Q: A leucine sits on a strand of the target, with a strand of the binder running alongside it. The target is a peptidase A2 domain-containing protein from an Omnitrophica bacterium, possibly just one domain of it, and the minibinder has 94 residues.

Target: MSTRIGLDFRRVPDVELLHRGIVHIRLLCRVQFQTLTDNLLVRSAIVDTGAPLCLIPSDLWEQVRTQQFEATRIGGLMMQKDRAIPGRVGILSMTLLDPQSRQYRLTVRAFLAQTTDVPLILGFQDCLEKATVHLSYPRYEAWLEFD

Starting binder: MEDLPLSDRNYIVLVLDPKKDDILVKPAKSKKEVKKALKKAKEGPPSKSLLDEAKSVVKHLQKTFIIKKVKIIENGKPEVILIDPKPKKKKKKK

Computed backbone of the complex, before any changes:
């Protein structure tokens, strides 16, 4: 039986470009993490079909059990303007949630960024590659479907 | 939600962080621990979007646990207080 995780469309004004009528459209998914103190942390992630890895900011992954790979750089993770973000690849578990209380657990290899200045991003490796992405802008509907 | 360790705890507290747009779900064994968790709540009212997402997290909890009482404080420190939560009789998901 497949599992559907509904996604949210969010129109976000660009501070620099709003005066020109440009807004960003972002596709969001709630993600749950079990913390090292046995709490759960829920945060919105950007679903990015152009991202090779999930990107995890440091204020998040420092609270979560990880298995970090030693000194291996997987191709530069350039977020904006060719700036490399320092970090390491590591393994962590997460659970995708949707508003209809469906959930899907994943263990992923992800880029553990050494900064809080990046968003939480769901990328391809171990995550989006396992799903069919359904997207309908006219109906404001989107979901991930995992077999 | 199934990963929340409630065997020795009778409350679940949701702590909203308006700055990070986070929802922290914390188990608590007593009203004293609930009050301690609330003191760590971040100041400022949560956005409507964060409040709506907190309500969605409550719905997840209600599908996983038997919940006697839900209290959401809209004055900047929303919380869910679960009195005597027990796992539902549904099979655990693995």
């Amino acid at each position: 039986m497949s599992t559907r995780i509904g996604l949210d469309f969010r129109r976000v004004p660009d501070v620099e470009l709003l005066h020109r009528g440009i807004v960003h459209i972002r596709l969001l998914c709630r993600v749950q993490f079990q913390t090292l103190t046995d709490n759960l942390l829920v945060r919105s992630a950007i679903v990015d079909t152009g991202a090779p890895l999930c990107l995890i900011p440091s204020d998040l992954w420092e609270q979560v059990r990880t298995q970090q790979f030693e000194a291996t750089r997987i191709g530069g993770l350039m977020m904006q303007k060719d700036r490399a973000i320092p970090g390491r690849v590591g393994i962590l578990s997460m659970t995708l949630l949707d508003p209809q209380s469906r959930q899907y657990r994943l263990t992923v290899r992800a880029f553990l960024a050494q900064t809080t200045d990046v968003p939480l991003i769901l990328g391809f490796q171990d995550c989006l590659e396992k799903a069919t992405v359904h997207l309908s802008y006219p109906r404001y509907e989107a979901w991930l479907e995992f077999d | 939600m199934e990963d929340l360790p409630l065997s020795d705890r009778n409350y679940i507290v949701l702590v909203l962080d308006p700055k990070k747009d986070d929802i922290l779900v914390k188990p608590a064994k007593s009203k004293k621990e609930v009050k301690k968790a609330l003191k760590k709540a971040k100041e400022g009212p949560p956005s409507k979007s964060l409040l709506d997402e907190a309500k969605s997290v409550v719905k997840h909890l209600q599908k996983t646990f038997i919940i006697k009482k839900v209290k959401i404080i809209e004055n900047g420190k929303p919380e869910v207080i679960l009195i005597d939560p027990k796992p539902k009789k549904k099979k655990k998901k693995k």

How do they meet?

A: The binder's second strand pairs with that leucine, L40, and with target V42. Its N-terminal loop reaches target Q34, L40 and R105, and its second helix lies over target R30 and the stretch from D98 to S101. All structures and outcomes here come from computer prediction, not measurement. Each variant is compared with the parent sequence, the best so far, and its edits are dropped unless it does better.

Q: Binder D22 touches target L41 and forms a salt bridge with R43, while V25 pairs with and rests against L40. Briefly, what does D22→Y/V25→T do to binding?

A: Impairs it, in the prediction, and no reliable pose emerges. Tyrosine gives up the charge and threonine puts a hydroxyl beside a leucine, so either could be responsible.

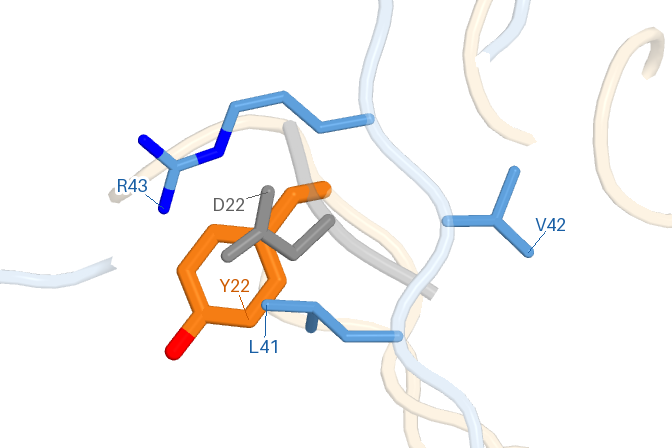
D22→Y overlaid on the parent's pose near target L41, V42 and R43, with the old side chain gray, the new one orange and target residues blue. The close-ups each come from a single predicted structure, whose polar contacts are dashed; the text goes by what most predictions agree on, which may be fewer bonds.

Q: Binder D3 has a backbone hydrogen bond to target Q34 and a salt bridge with R105. Judge D3→E: does binding drop?

A: Yes, predicted binding drops, and the binder's placement becomes uncertain. The charge is unchanged, so the shorter reach of aspartate may matter.

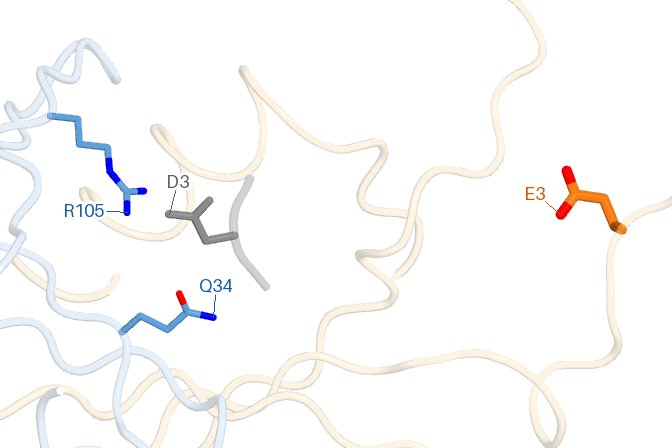
D3→E overlaid on the parent's pose, with target Q34 and R105.

Q: Binder I23 pairs backbones with target V42, and P27 lies against N39. Is I23→W/P27→T a good idea or a bad one?

A: A bad one: modelled binding falls, with no dependable pose. Tryptophan may crowd the paired strands, or losing proline may loosen the strand's end.

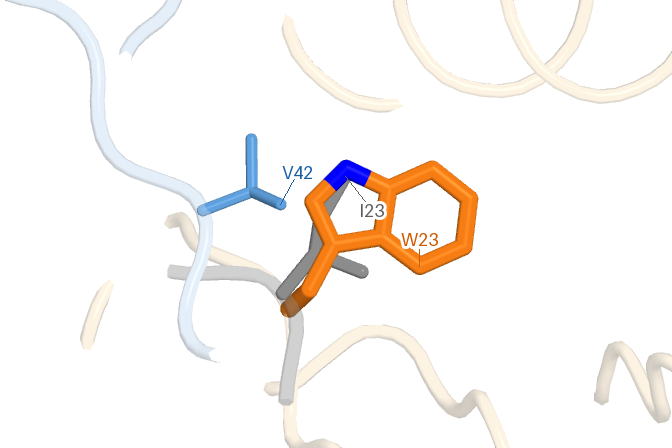
I23→W overlaid on the parent's pose beside target V42.

Q: Binder V25 sits on target L40, and E53 lies against R30 in a salt bridge. Were the binder to carry V25→I/E53→T, how would it fare?

A: Far better than the parent sequence, by prediction, and both edits carry forward. I25 keeps the backbone pairing and side-chain contact with L40, while T53 touches R30 and hydrogen-bonds to it. Isoleucine may cover the leucine more fully, and compact threonine may fit better beside the arginine, but the credit cannot be divided.

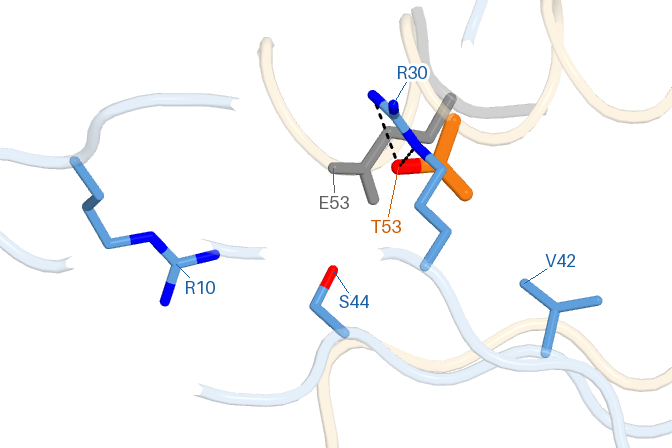
E53→T among target R10, R30, V42 and S44.

Q: Binder D3 still bridges to target R105, and I25 meets L40. Is the interaction likely to be reinforced by D3→L/I25→V?

A: No, likely undermined, and severely. L3 trades the salt bridge for contact with L40, while V25 keeps the same partner. Binder L24 also leaves target L41, and binder D21 gains a salt bridge with R30. The lost charge and the smaller side chain at 25 are both plausible causes.

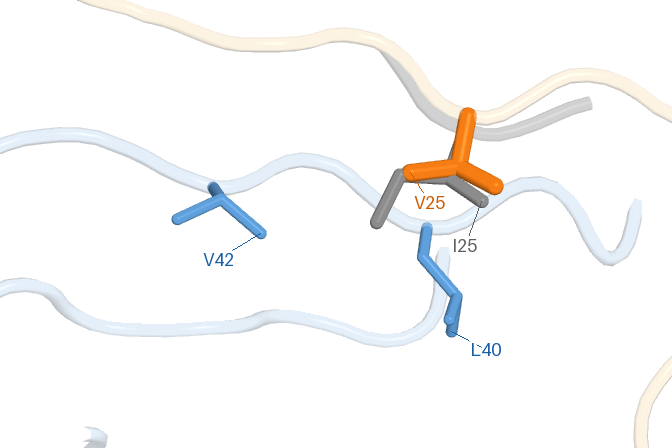
I25→V with target L40 and V42.

Q: Binder I23 pairs with target V42, and S56 hydrogen-bonds to the backbone of D98. In short, what comes of I23→E/S56→Y?

A: Predicted binding is badly impaired, and no trustworthy pose remains. Glutamate is a poorer strand former than isoleucine, and tyrosine may be too large where the helix approaches the target.

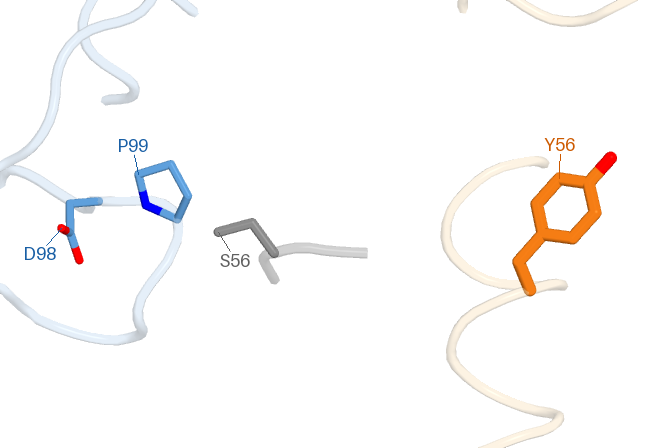
S56→Y overlaid on the parent's pose near target D98 and P99.

Q: Binder I25 lies on target L40, while S49 only grazes R10 and R30. Does binding drop with I25→N/S49→E?

A: Yes, steeply in the model, which cannot place the binder with confidence. Asparagine is a poor partner for leucine, and any attraction between glutamate and the arginines does not rescue the pair.

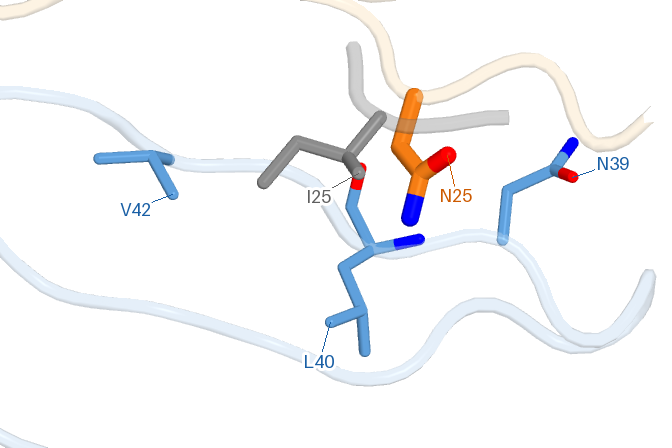
I25→N overlaid on the parent's pose, with target N39, L40 and V42.

Q: Binder L4 also rests on target L40. Good idea or bad, L4→S?

A: Bad; computed affinity falls. S4 makes no lasting contact with the target. This lone edit suggests that nonpolar cover for L40 helps hold the binder's N-terminal loop in place.

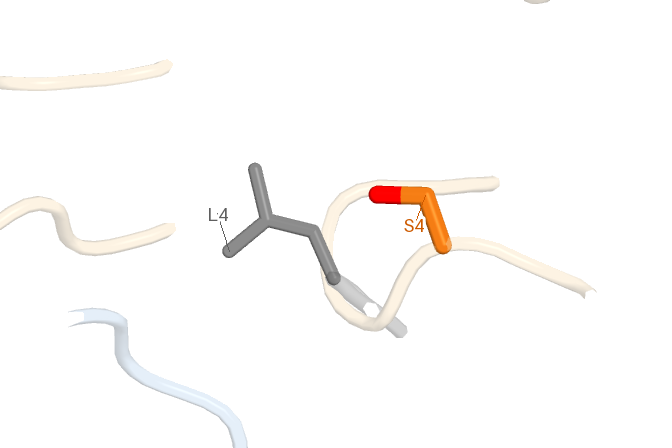
L4→S, with the earlier binder overlaid on the new pose and no target residue near enough to draw.

Q: Binder K20 forms a salt bridge with target D59 but sits near the like-charged R43. How would K20→M fare?

A: Likely worse than the parent sequence. M20 scarcely reaches either residue, though binder D21 picks up a salt bridge with R30. The attraction to D59 seems worth more than relief from R43.

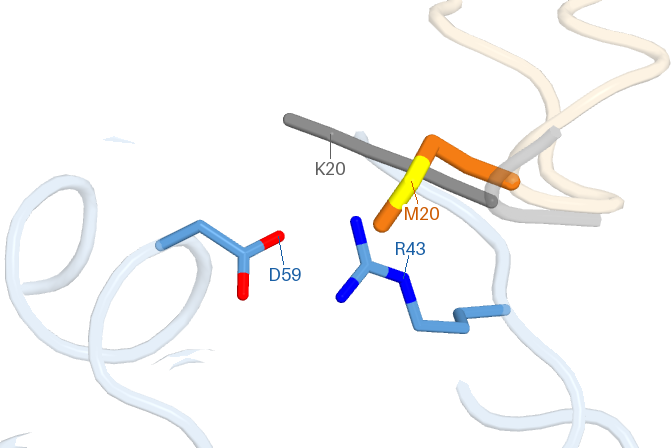
K20→M with target R43 and D59.

Q: Binder S56 and H60 both hydrogen-bond to the backbone of target D98, and H60 also touches L97 and S101. Is S56→T/H60→M likely to reinforce the interaction?

A: Yes, likely reinforced, and this becomes the parent sequence. Both hydrogen bonds go, but T56 settles against R30 and P99, and M60 against L97, S101 and Q103. Threonine's methyl and methionine's flexible nonpolar chain may fit this surface better, though neither edit is seen alone.

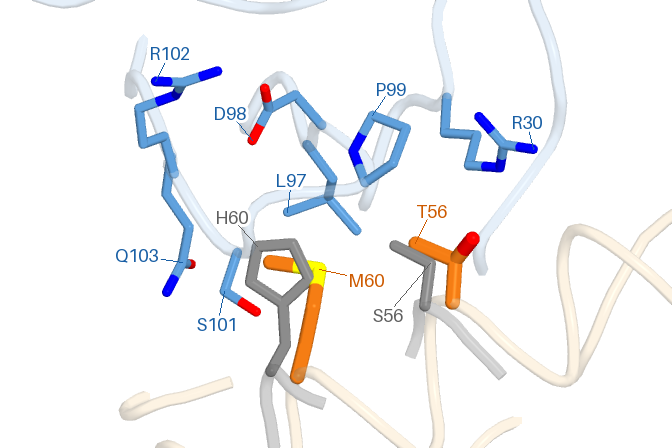
S56→T/H60→M with target R30, L97, D98, P99, S101, R102 and Q103.

Q: Binder S7, in the N-terminal loop, has no regular partner on the target. Briefly, S7→K and binding?

A: It improves predicted binding, so K7 stays. The lysine has no regular partner either, leaving the gain unexplained by contacts. A loose attraction to target D38 is only a possibility.

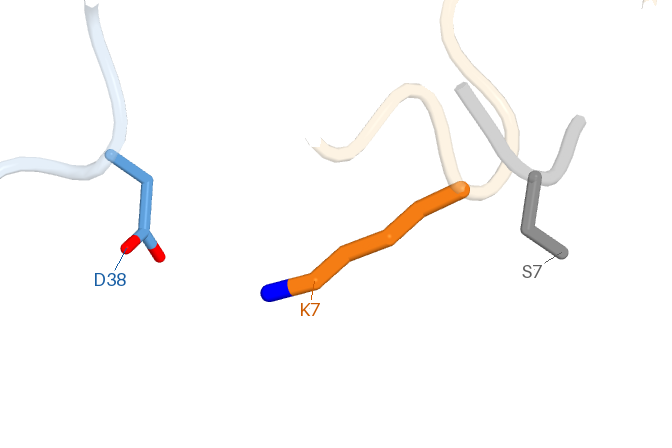
S7→K with target D38.

Q: Binder I23 pairs with target V42, and V57 presses on that same valine. Judge I23→W/V57→E: does binding drop?

A: Yes, the prediction is a large drop with no credible pose. Glutamate would put a charge against a nonpolar side chain. Tryptophan at 23 has now appeared in two weaker variants, though never alone.

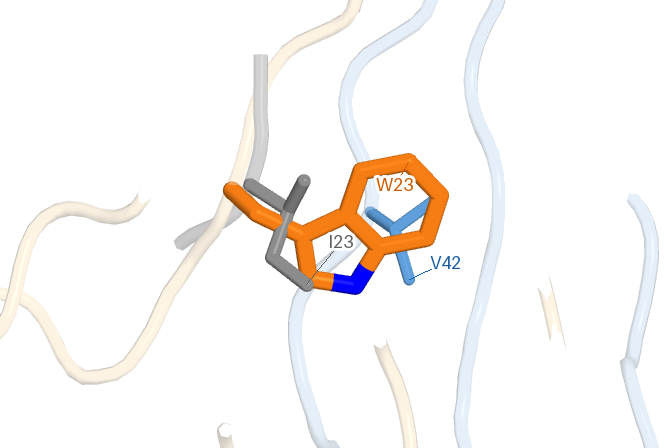
I23→W overlaid on the parent's pose next to target V42.

Q: Binder K77 lies in a loop with no stable target contact. Is K77→G a good idea or a bad one for binding?

A: A bad one, as modelled binding declines. G77 makes no stable contact either, so the interface offers no explanation. Glycine might make the binder's own fold less steady.

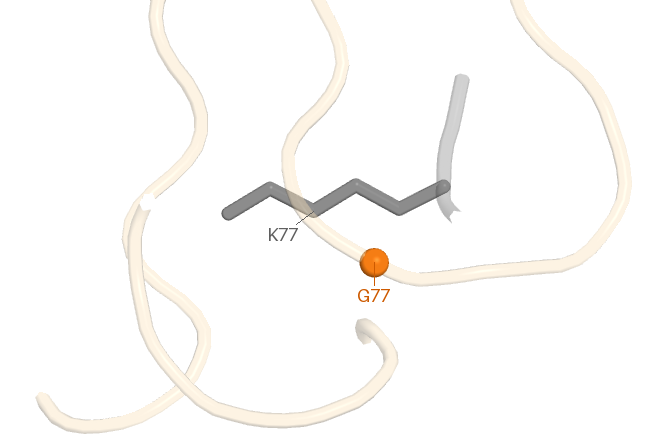
K77→G, with no target residue close enough to show.

Q: Binder N10 has no consistent target contact, and binder K59 just brushes target S101. How would the binder fare with N10→K/K59→R?

A: Likely on par with the parent sequence, which stays as it is. K10 finds no partner. R59 hydrogen-bonds to the backbone of target P99, while binder T56 loses R30, so the changes may offset each other.

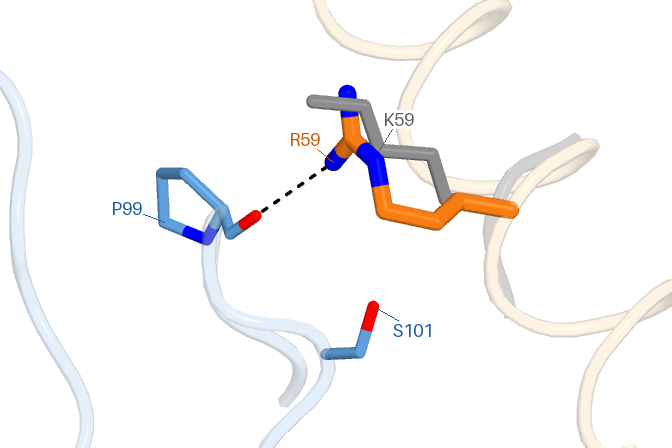
K59→R with target P99 and S101.

Q: Binder L4 now touches target N39 and L40, and I23 pairs with V42. Would L4→F/I23→L reinforce the interaction?

A: No, it is likely undermined. F4 keeps only L40, and L23 retains the backbone pairing. Binder R9 and P27 gain target D38 and T53 gains V42, but T56, V57 and K63 lose R30, V42 and S101 respectively. The new shapes may shift how the helix sits.

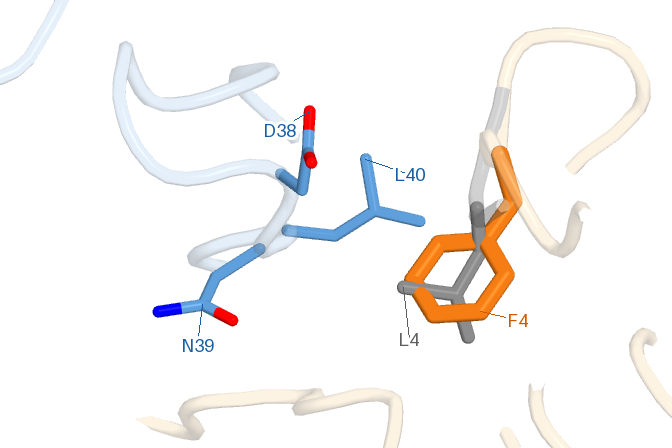
L4→F with target D38, N39 and L40.

Q: Binder E2 is only faintly in touch with target Q103, and L24 lies across N39 and L41. In brief, what does E2→R/L24→F do?

A: It greatly impairs predicted binding and leaves the pose unresolved. The rigid ring may not fit the leucine's space, or the new arginine may be repelled by this arginine-rich face.

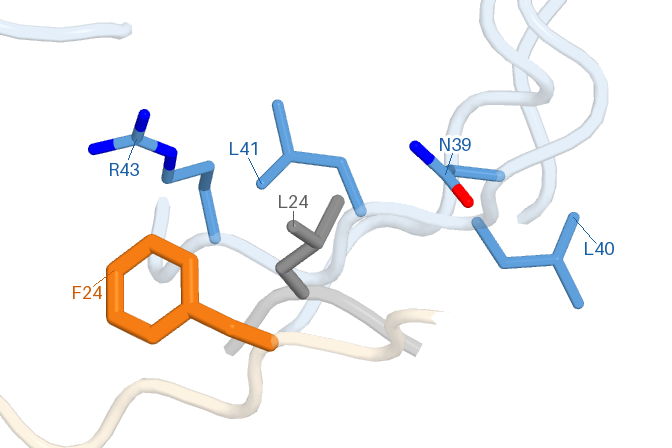
L24→F overlaid on the parent's pose, with target N39, L40, L41 and R43.

Q: Binder L24 spans target N39 and L41, and P27 also meets N39. Does L24→I/P27→L make binding drop?

A: Yes, sharply, by prediction. I24 keeps both partners, but L27 hardly reaches N39. Binder M1 loses its backbone hydrogen bond to target Q103, D22 leaves L41, T56 leaves R30, and K20 comes close to the like-charged R43. Altered branching or the missing proline may disturb the fit well beyond the strand.

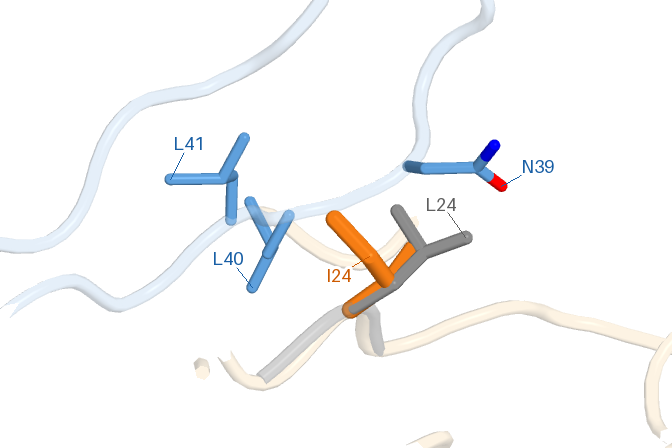
L24→I with target N39, L40 and L41.

Q: Binder K7 has no fixed partner, and D21 skims target R10, V42, R43 and S44. Good idea or bad, K7→N/D21→P?

A: Very bad for expected affinity. N7 finds no partner and P21 rests on R43. Binder R9 gains a salt bridge with target D38, but L24 loses L41 and V57 loses V42. Proline may distort the start of the strand and removes an acid near two arginines, while the favorable lysine is gone too.

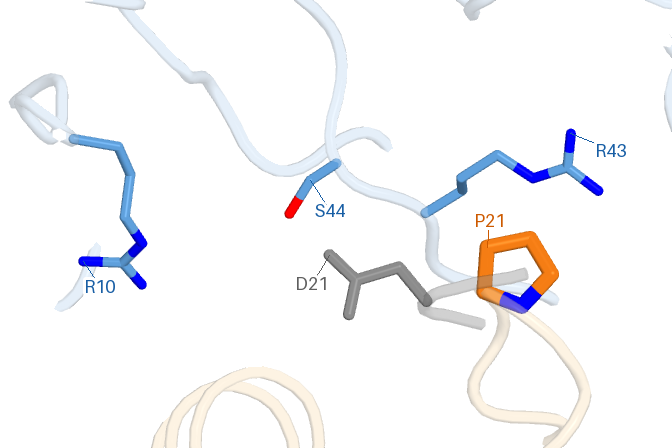
D21→P with target R10, R43 and S44.

Q: Which design comes out best overall?

A: The one carrying S7→K/V25→I/E53→T/S56→T/H60→M. It is predicted to bind far better than the starting binder, with a confidently modelled interface.

Its sequence: MEDLPLKDRNYIVLVLDPKKDDILIKPAKSKKEVKKALKKAKEGPPSKSLLDTAKTVVKMLQKTFIIKKVKIIENGKPEVILIDPKPKKKKKKK

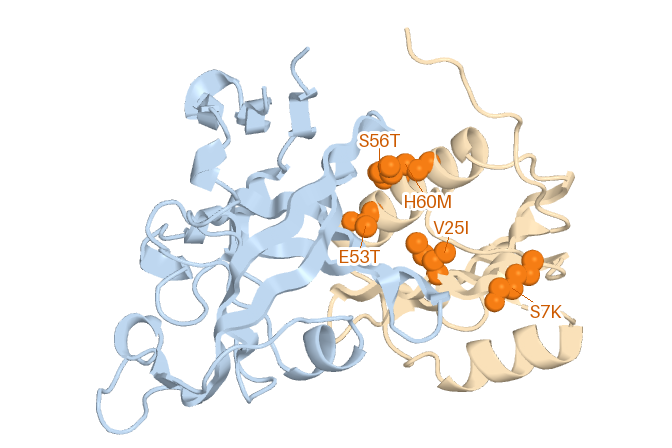
The whole final complex, with the target pale blue, the binder pale orange and side chains that differ from the start as orange spheres.

Q: What does this target want from a binder?

A: The predictions favor a strand whose positions 23 and 25 pair with target V42 and L40, surrounded by nonpolar side chains: L4 and I25 on L40, L24 across N39 and L41, P27 at N39, and V57 on V42. On the helix they favor compact threonines at 53 and 56 beside target R30, and methionine at 60 against L97, S101 and Q103. At the edges they favor complementary charges, with binder D3 at R105, K20 at D59 and D22 at R43. Lysines at 7 and 77 are also preferred, despite lacking steady contacts.

Single edits argue against lengthening D3, making L4 small and polar, neutralizing K20 or putting glycine at 77. Paired edits, which leave the cause less certain, argue against aromatics at 4, 22, 23, 24 or 56, polar side chains at 23, 25 or 57, proline at 21, and replacing P27. Even swaps between leucine and isoleucine at 23 and 24 appear only in variants predicted to bind less well, so the model seems to want a particular shape along this strand as well as nonpolar character.